Side-chain changes in a minibinder against a hydrolase

The starting design is a helical minibinder of 72 residues that rests against its target, a hydrolase, mainly through its first and third helices.

Target sequence: MIRETLTIAVDFDGTIVEDEYPSIGRPIIFAFETIKKLQDEGHRLILWTYRKGRALEEAVKFCNENGIVFYAVNKSFPEEEFDGSYSRKINADVFIDDRNIGGLKSWGEIYQQLIGELTPTKTKTQKKGFFSFLK

Starting binder: MSEEEYELVLYLLELAMELIKEGKSVKEAYEIIREEARKRGFSDIAMLLEVLRIAFMVSPEAREDFLRFESQ

The predicted pose of the binder on its target:
Amino acid sequence: MIRETLTIAVDFDGTIVEDEYPSIGRPIIFAFETIKKLQDEGHRLILWTYRKGRALEEAVKFCNENGIVFYAVNKSFPEEEFDGSYSRKINADVFIDDRNIGGLKSWGEIYQQLIGELTPTKTKTQKKGFFSFLK
Amino acid sequence: MSEEEYELVLYLLELAMELIKEGKSVKEAYEIIREEARKRGFSDIAMLLEVLRIAFMVSPEAREDFLRFESQ
């Protein structure tokens, strides 16, 4: 079944901003431009972060000031309660975190990959080097 | 990335977005932003390619130009 929208869990420190915890670091280049576009296209964003208390509130506020409104924060859905009824693992289609084994892709590459997953109408063959053309 | 380079990269993204509005192709935009970067001492080709990727992929009208360009 071809998906039209995704639920995307995204970390904060080292993923949306440079990791300067407990301070909020400089936004990672193109992070907000990409995340805002994903939100505008109807994807649901979950903030999944080790931040808690005031540090978490500040991170959410910072994202709100940059036009990002999370569907849920450290929850699979807004109404979720941690009473033993649900798994502690976030239920999302995609996870974006700088601690992925390969590290964090550039935000442009992340966006391109997600768009490709939504419209897989052609075989994705190994492309000629885009870099070699531009040299 | 230095703060000066960070700000330049954001400026180059704005420039690329304007070039899309003017109807420039991916190749034309790359040549323009590369020259602008060179004038300011910035030579990180990989980052210039990321500027192009972001600028063209987030615009539905320009996205196909980038995908065709990249697939060649």
């Amino acid at each position: 079944m071809i998906r039209e929208t995704l639920t995307i869990a995204v970390d904060f420190d080292g993923t949306i901003v440079e990791d300067e915890y407990p301070s909020i670091g400089r936004p990672i280049i193109f992070a907000f431009e990409t995340i805002k576009k994903l939100q505008d296209e109807g994807h649901r964003l979950i903030l999944w972060t080790y931040r808690k208390g005031r540090a978490l509130e500040e991170a959410v506020k910072f994202c709100n000031e940059n036009g990002i409104v999370f569907y849920a924060v450290n929850k699979s859905f807004p109404e979720e309660e941690f009473d033993g009824s649900y798994s502690r693992k976030i239920n999302a289609d995609v996870f974006i975190d700088d601690r992925n084994i390969g590290g964090l892709k550039s935000w442009g590459e992340i966006y391109q990959q997600l768009i490709g997953e939504l419209t897989p109408t052609k075989t994705k063959t190994q492309k000629k080097g885009f870099f070699s053309f531009l040299k | 990335m230095s703060e000066e380079e960070y700000e330049l990269v954001l400026y180059l993204l704005e420039l690329a977005m304007e070039l899309i509005k003017e109807g420039k192709s991916v190749k034309e935009a790359y040549e323009i932003i590369r020259e602008e970067a060179r004038k300011r001492g910035f030579s990180d080709i990989a980052m210039l390619l990321e500027v192009l990727r972001i600028a063209f992929m987030v615009s539905p009208e320009a996205r196909e130009d980038f995908l065709r360009f990249e697939s060649q």

Binder residues Y6, V9, L10 and L13 on helix 1, with M47, V51 and I54 on helix 3, cover the target's hydrophobic I29 and F30. Helix 3 also runs along the target stretch from S106 to Q112. All structures and effects described here are computed predictions, untested by experiment. Each step changes the binder and is compared with the reference, the best design so far.

Step 1 is R53N+V58D, on helix 3. R53 lies against target G108 and E109 and hydrogen-bonds to Q112, while V58 touches target K37 and Y111. Predicted binding is about the same, so the reference stays. In a shifted pose, N53 bonds to target Q112 and the G108 backbone and reaches F130 and F131, while D58 has no lasting contact. Gains and losses may cancel.

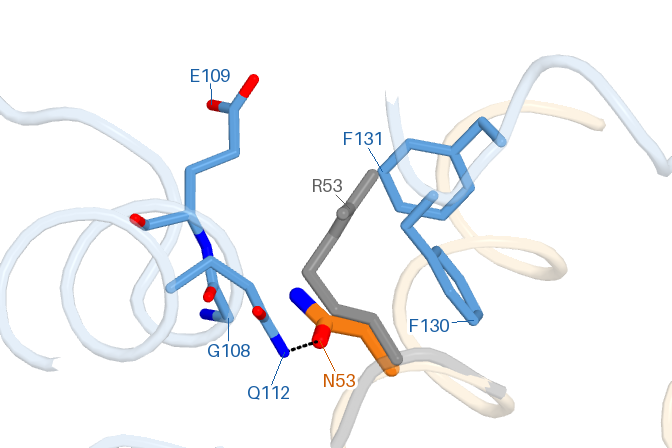
R53N, with the old side chain gray, the new one orange, and target G108, E109, Q112, F130 and F131 blue. Throughout, dashed lines are the polar contacts of just the one model drawn; the description keeps to bonds found in a majority of the models.

Step 2 is Y30L+L67N. Binder Y30, on helix 2, has no stable target contact, and L67, on helix 4, grazes target Q112. The variant ranks worse and is dropped. Neither new residue engages the target, and binder V58 leaves target Y111. The cost may lie in the binder's own packing.

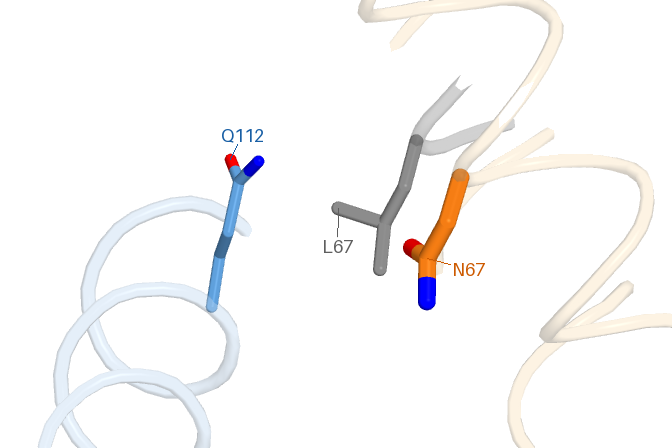
L67N beside target Q112.

Step 3, M47L+E50Y, changes helix 3 where M47 touches target I29 and E50 hydrogen-bonds to target S106, near the like-charged E109. Predicted binding is far weaker, and the pair is discarded. The binder cannot be placed reliably, leaving new contacts unknown. A bulky ring may suit this polar site poorly, though M47L could also contribute.

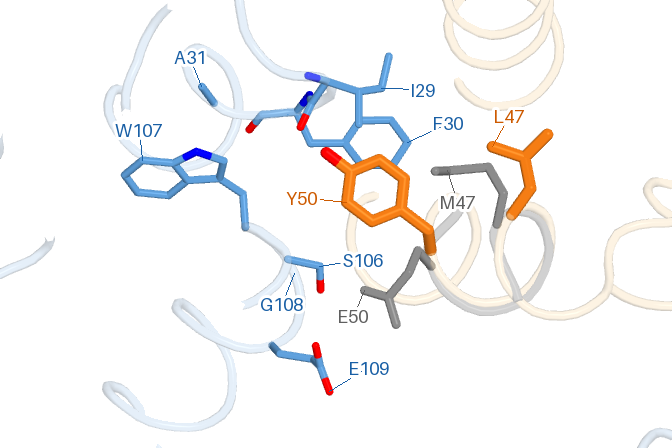
E50Y+M47L laid onto the earlier pose, with target I29, F30 and S106 through E109.

Step 4 is E3T+Y30L. E3, on helix 1, forms a salt bridge with target R26, while binder Y30 has no steady partner. The variant ranks far worse and is set aside. Its placement is uncertain. Threonine cannot supply the lost charge, a plausible cost, but Y30L also appeared in the weaker design of step 2.

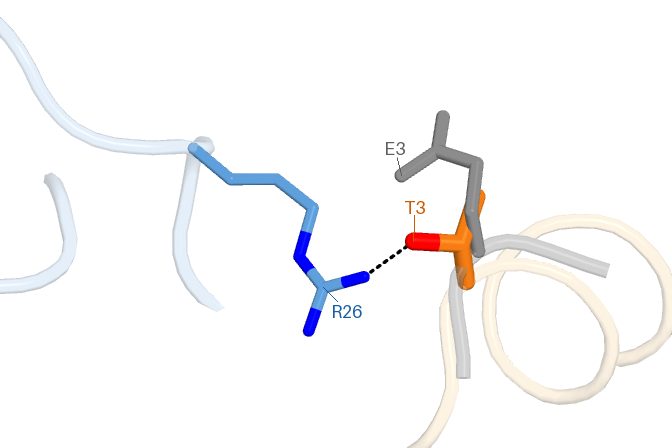
E3T beside target R26.

Step 5 is M1D+R63V. The backbone of the terminal M1 hydrogen-bonds to target R26, and R63, on helix 4, leans on target I115. The modelled interaction gets much weaker, so the reference stands. No dependable pose emerges to show which change matters.

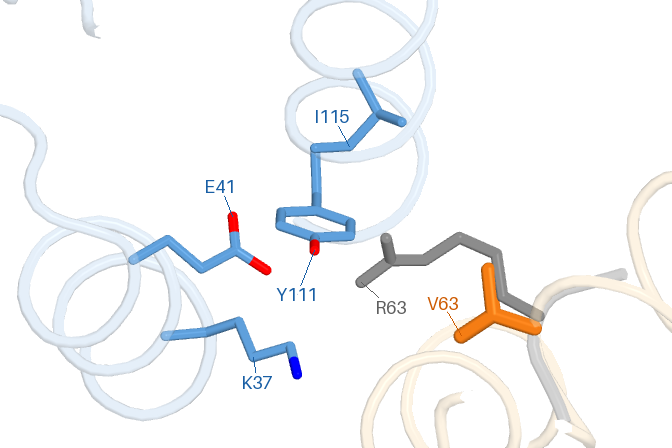
R63V with target K37, E41, Y111 and I115.

Step 6, M1Y+V58R, replaces M1 beside target R26 and V58 against target K37 and Y111. The pair is predicted to impair binding greatly and is dropped. The pose is unresolved, so repulsion between the new arginine and target K37 is only a possibility.

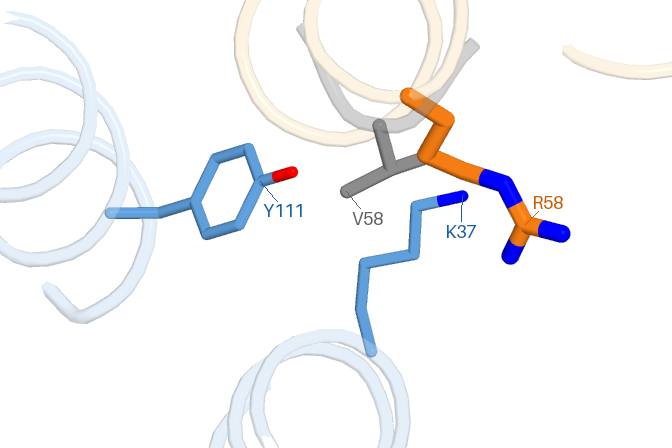
V58R laid onto the earlier pose, with target K37 and Y111.

Step 7 is E3P+F66W+E70D. E3 pairs with target R26, while on helix 4, F66 brushes target Q112 and E70 hydrogen-bonds to it. The variant ranks far worse and is not kept. It finds no convincing placement. Proline removes a charge and aspartate shortens a side chain's reach, either of which might hurt.

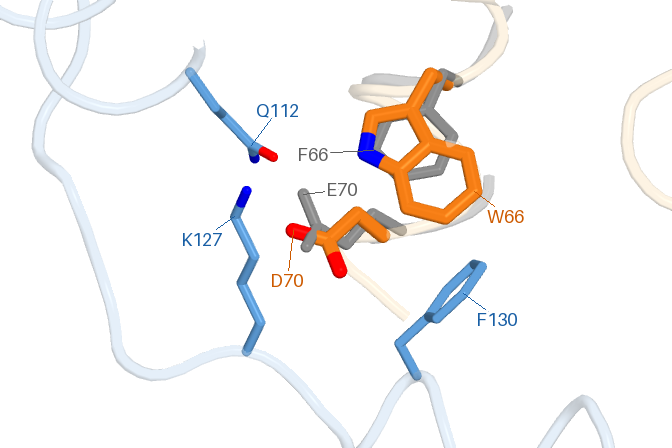
E70D+F66W laid onto the earlier pose, with target Q112, K127 and F130.

Step 8 is K27I+I45M+R53K. K27 on helix 2 and I45 on helix 3 lack steady target contacts, whereas R53 meets target G108, E109 and Q112. The design is predicted to bind worse and is discarded. K53 trades those partners for target F130 and F131. Losing the Q112 hydrogen bond, which asparagine kept, may contribute.

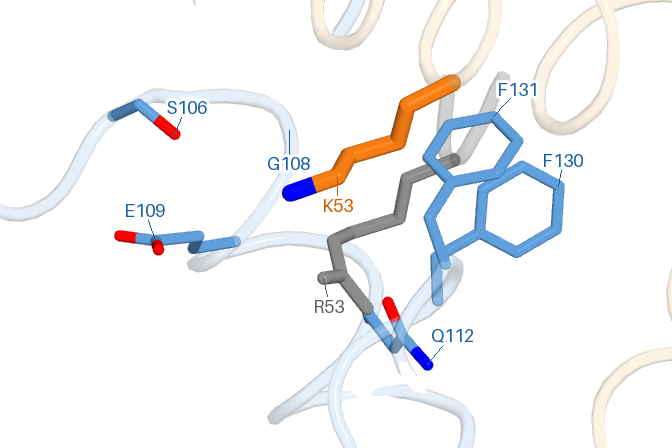
R53K with target G108, E109, Q112, F130 and F131.

Step 9, E50K+R53H, replaces the side chains that hydrogen-bond to target S106 and Q112. Predicted binding is far weaker, leaving the reference in place. There is no trustworthy pose to inspect. Lysine might complement target E109, but the original hydrogen bonds may matter more than that charge match.

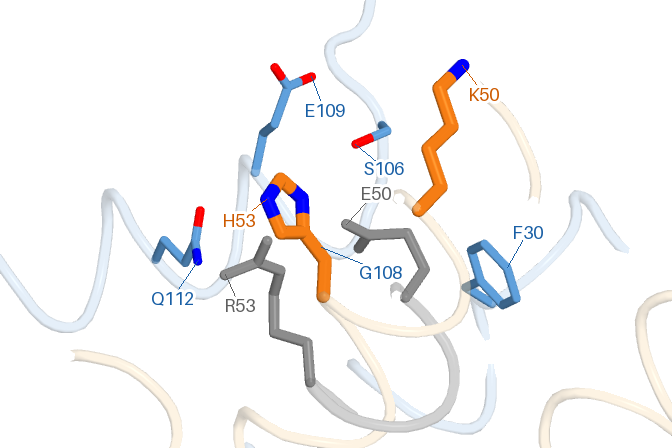
R53H+E50K with target F30, S106, G108, E109 and Q112.

Step 10 is L52F+I54V, on helix 3. L52 has no regular target contact, and I54 sits against target F30 and G108. The pair is predicted to improve binding and enters the reference. F52 meets target F131, V54 keeps target F30, and binder E50 gains hydrogen bonds to the backbone of target W107 and G108. Aromatic packing and a closer fit around the smaller valine could both help.

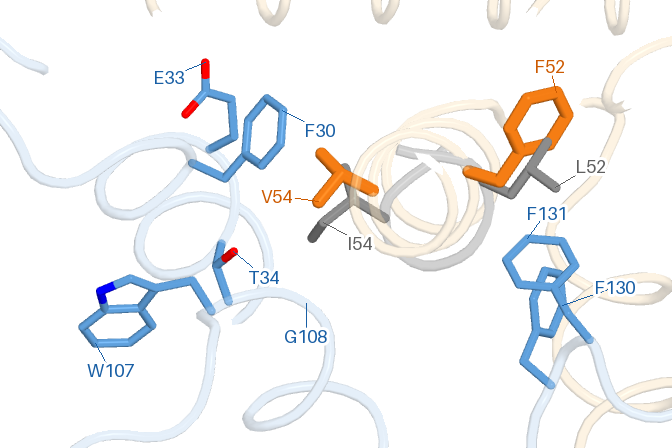
I54V+L52F with target F30, W107, G108, F130 and F131.

Step 11 is R63L+L67E. In the new reference, R63 only skims target Y111 and I115, and L67 has no steady partner. The variant ranks about the same and is not adopted. Neither new side chain holds the target, though binder V26 reaches target F130. Apparently little is lost here.

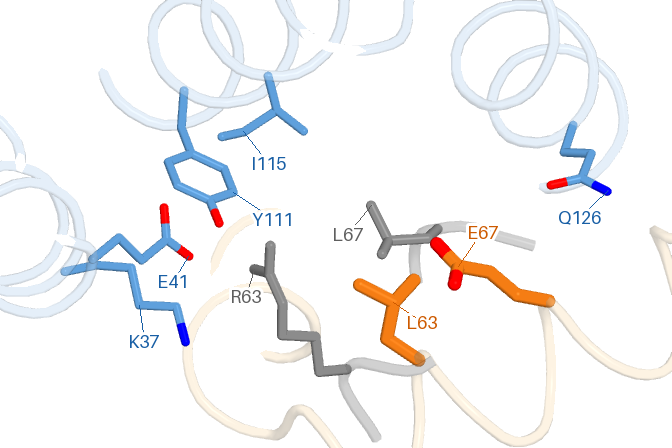
R63L+L67E with target K37, E41, Y111, I115 and Q126.

Step 12, L49I+V54H, alters helix 3 where L49 touches target F131 and V54 touches target F30. The modelled interaction gets far weaker, and the pair is dropped. I49 loses its contact, H54 meets target F30 and E33, and binder E50 loses its bond to target W107. A larger, polar histidine may disturb this close fit.

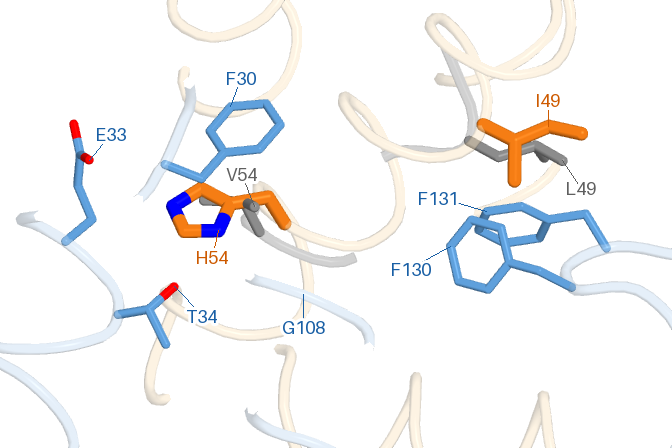
V54H+L49I with target F30, E33, T34, G108, F130 and F131.

Step 13 is I45E+L67E, at two positions without persistent target contacts. The variant ranks better and becomes the reference. E45 only grazes target L134 and E67 has no stable partner, so the contacts do not explain the gain.

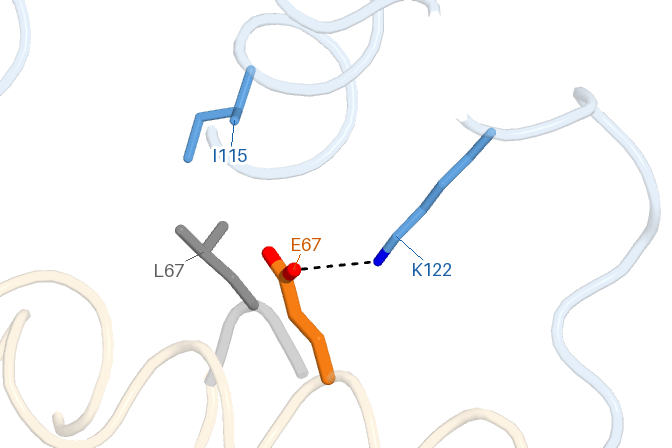
L67E with target I115 and K122.

Step 14 is L13I+R63M. L13 rests on target F30. R63 now forms a salt bridge with target E41 and a hydrogen bond with target Y111, close to the like-charged K37. Predicted binding is much weaker, so the reference holds. The pose shifts: I13 still touches target F30, but M63 disengages, and binder V9 and M47 leave target F30 and I29, respectively. Lost polar bonds or isoleucine's different branching may be responsible.

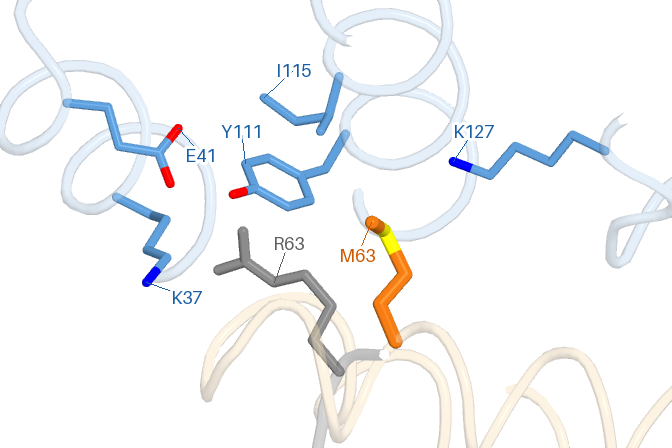
R63M with target K37, E41, Y111, I115 and K127.

Step 15 is L49I+V54H+E70I. Here L49 and E70 touch target F130, and V54 touches target F30. The variant ranks far worse and is set aside. The new residues keep those partners, and I70 adds a backbone hydrogen bond to target F130. However, binder E50 loses its bond to target W107, and R53 its salt bridge to target E109. The resemblance to step 12 suggests histidine is the problem, although L49I accompanies it both times.

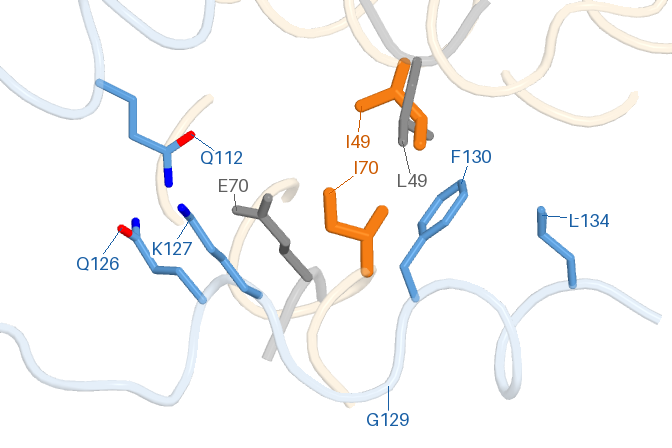
E70I+L49I with target Q112, Q126, K127, G129, F130 and L134.

Step 16 is M17L+L49I+R63F. M17, on helix 1, has no steady target contact, L49 touches target F130, and R63 bonds to target E41 and Y111. Predicted binding is stronger, and this becomes the reference. In a shifted pose, I49 lies against target F131 and L134, while binder F63 and F56 meet target F130. This hydrophobic cluster may repay the lost polar bonds in a way M63 does not, though no change is tested alone.

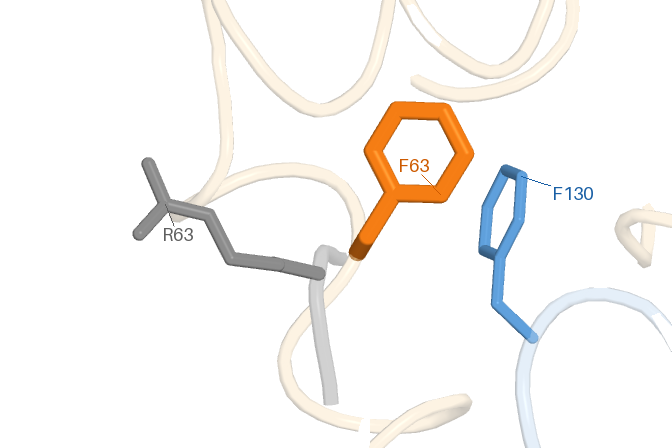
R63F with target F130, the old binder laid onto the new pose.

The design from step 16 is the best overall, ranking far better than the start, with a confidently predicted interface. It carries M17L+I45E+L49I+L52F+I54V+R63F+L67E.

Final binder: MSEEEYELVLYLLELALELIKEGKSVKEAYEIIREEARKRGFSDEAMLIEVFRVAFMVSPEAFEDFERFESQ

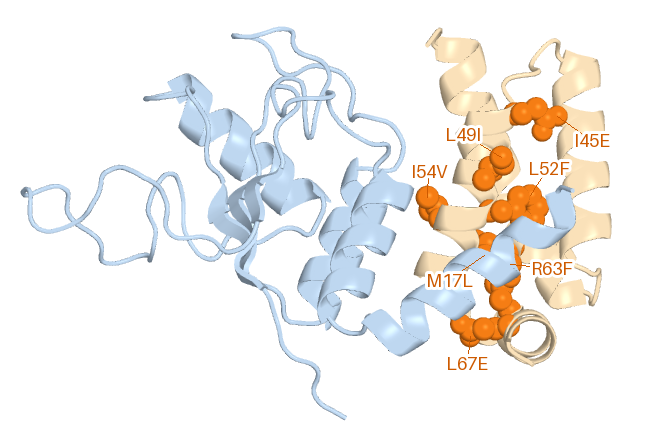
The final complex, with the target pale blue, the binder pale orange and side chains that differ from the start as orange spheres.

The predictions favor a binder that covers two hydrophobic patches. Target I29 and F30 take binder Y6, V9, L10, L13, M47, V51 and V54, with a compact nonpolar residue preferred to histidine at 54. Target F130, F131, F133 and L134 take the largely aliphatic and aromatic binder residues V26, K27, Y30, I49, F56, F63 and F66. Several of these have no target contact at first, so an apparently idle position is not necessarily free to change.

The predictions also favor keeping the binder's polar anchors: the M1 backbone and acidic E3 at target R26, E50 accepting hydrogen bonds from target S106 through G108, and a side chain at 53 that bonds to target Q112. They argue against replacing binder M1, E3, Y30 or E50, and against arginine at 58 beside target K37. Because the changes come in groups, each of these preferences remains an inference.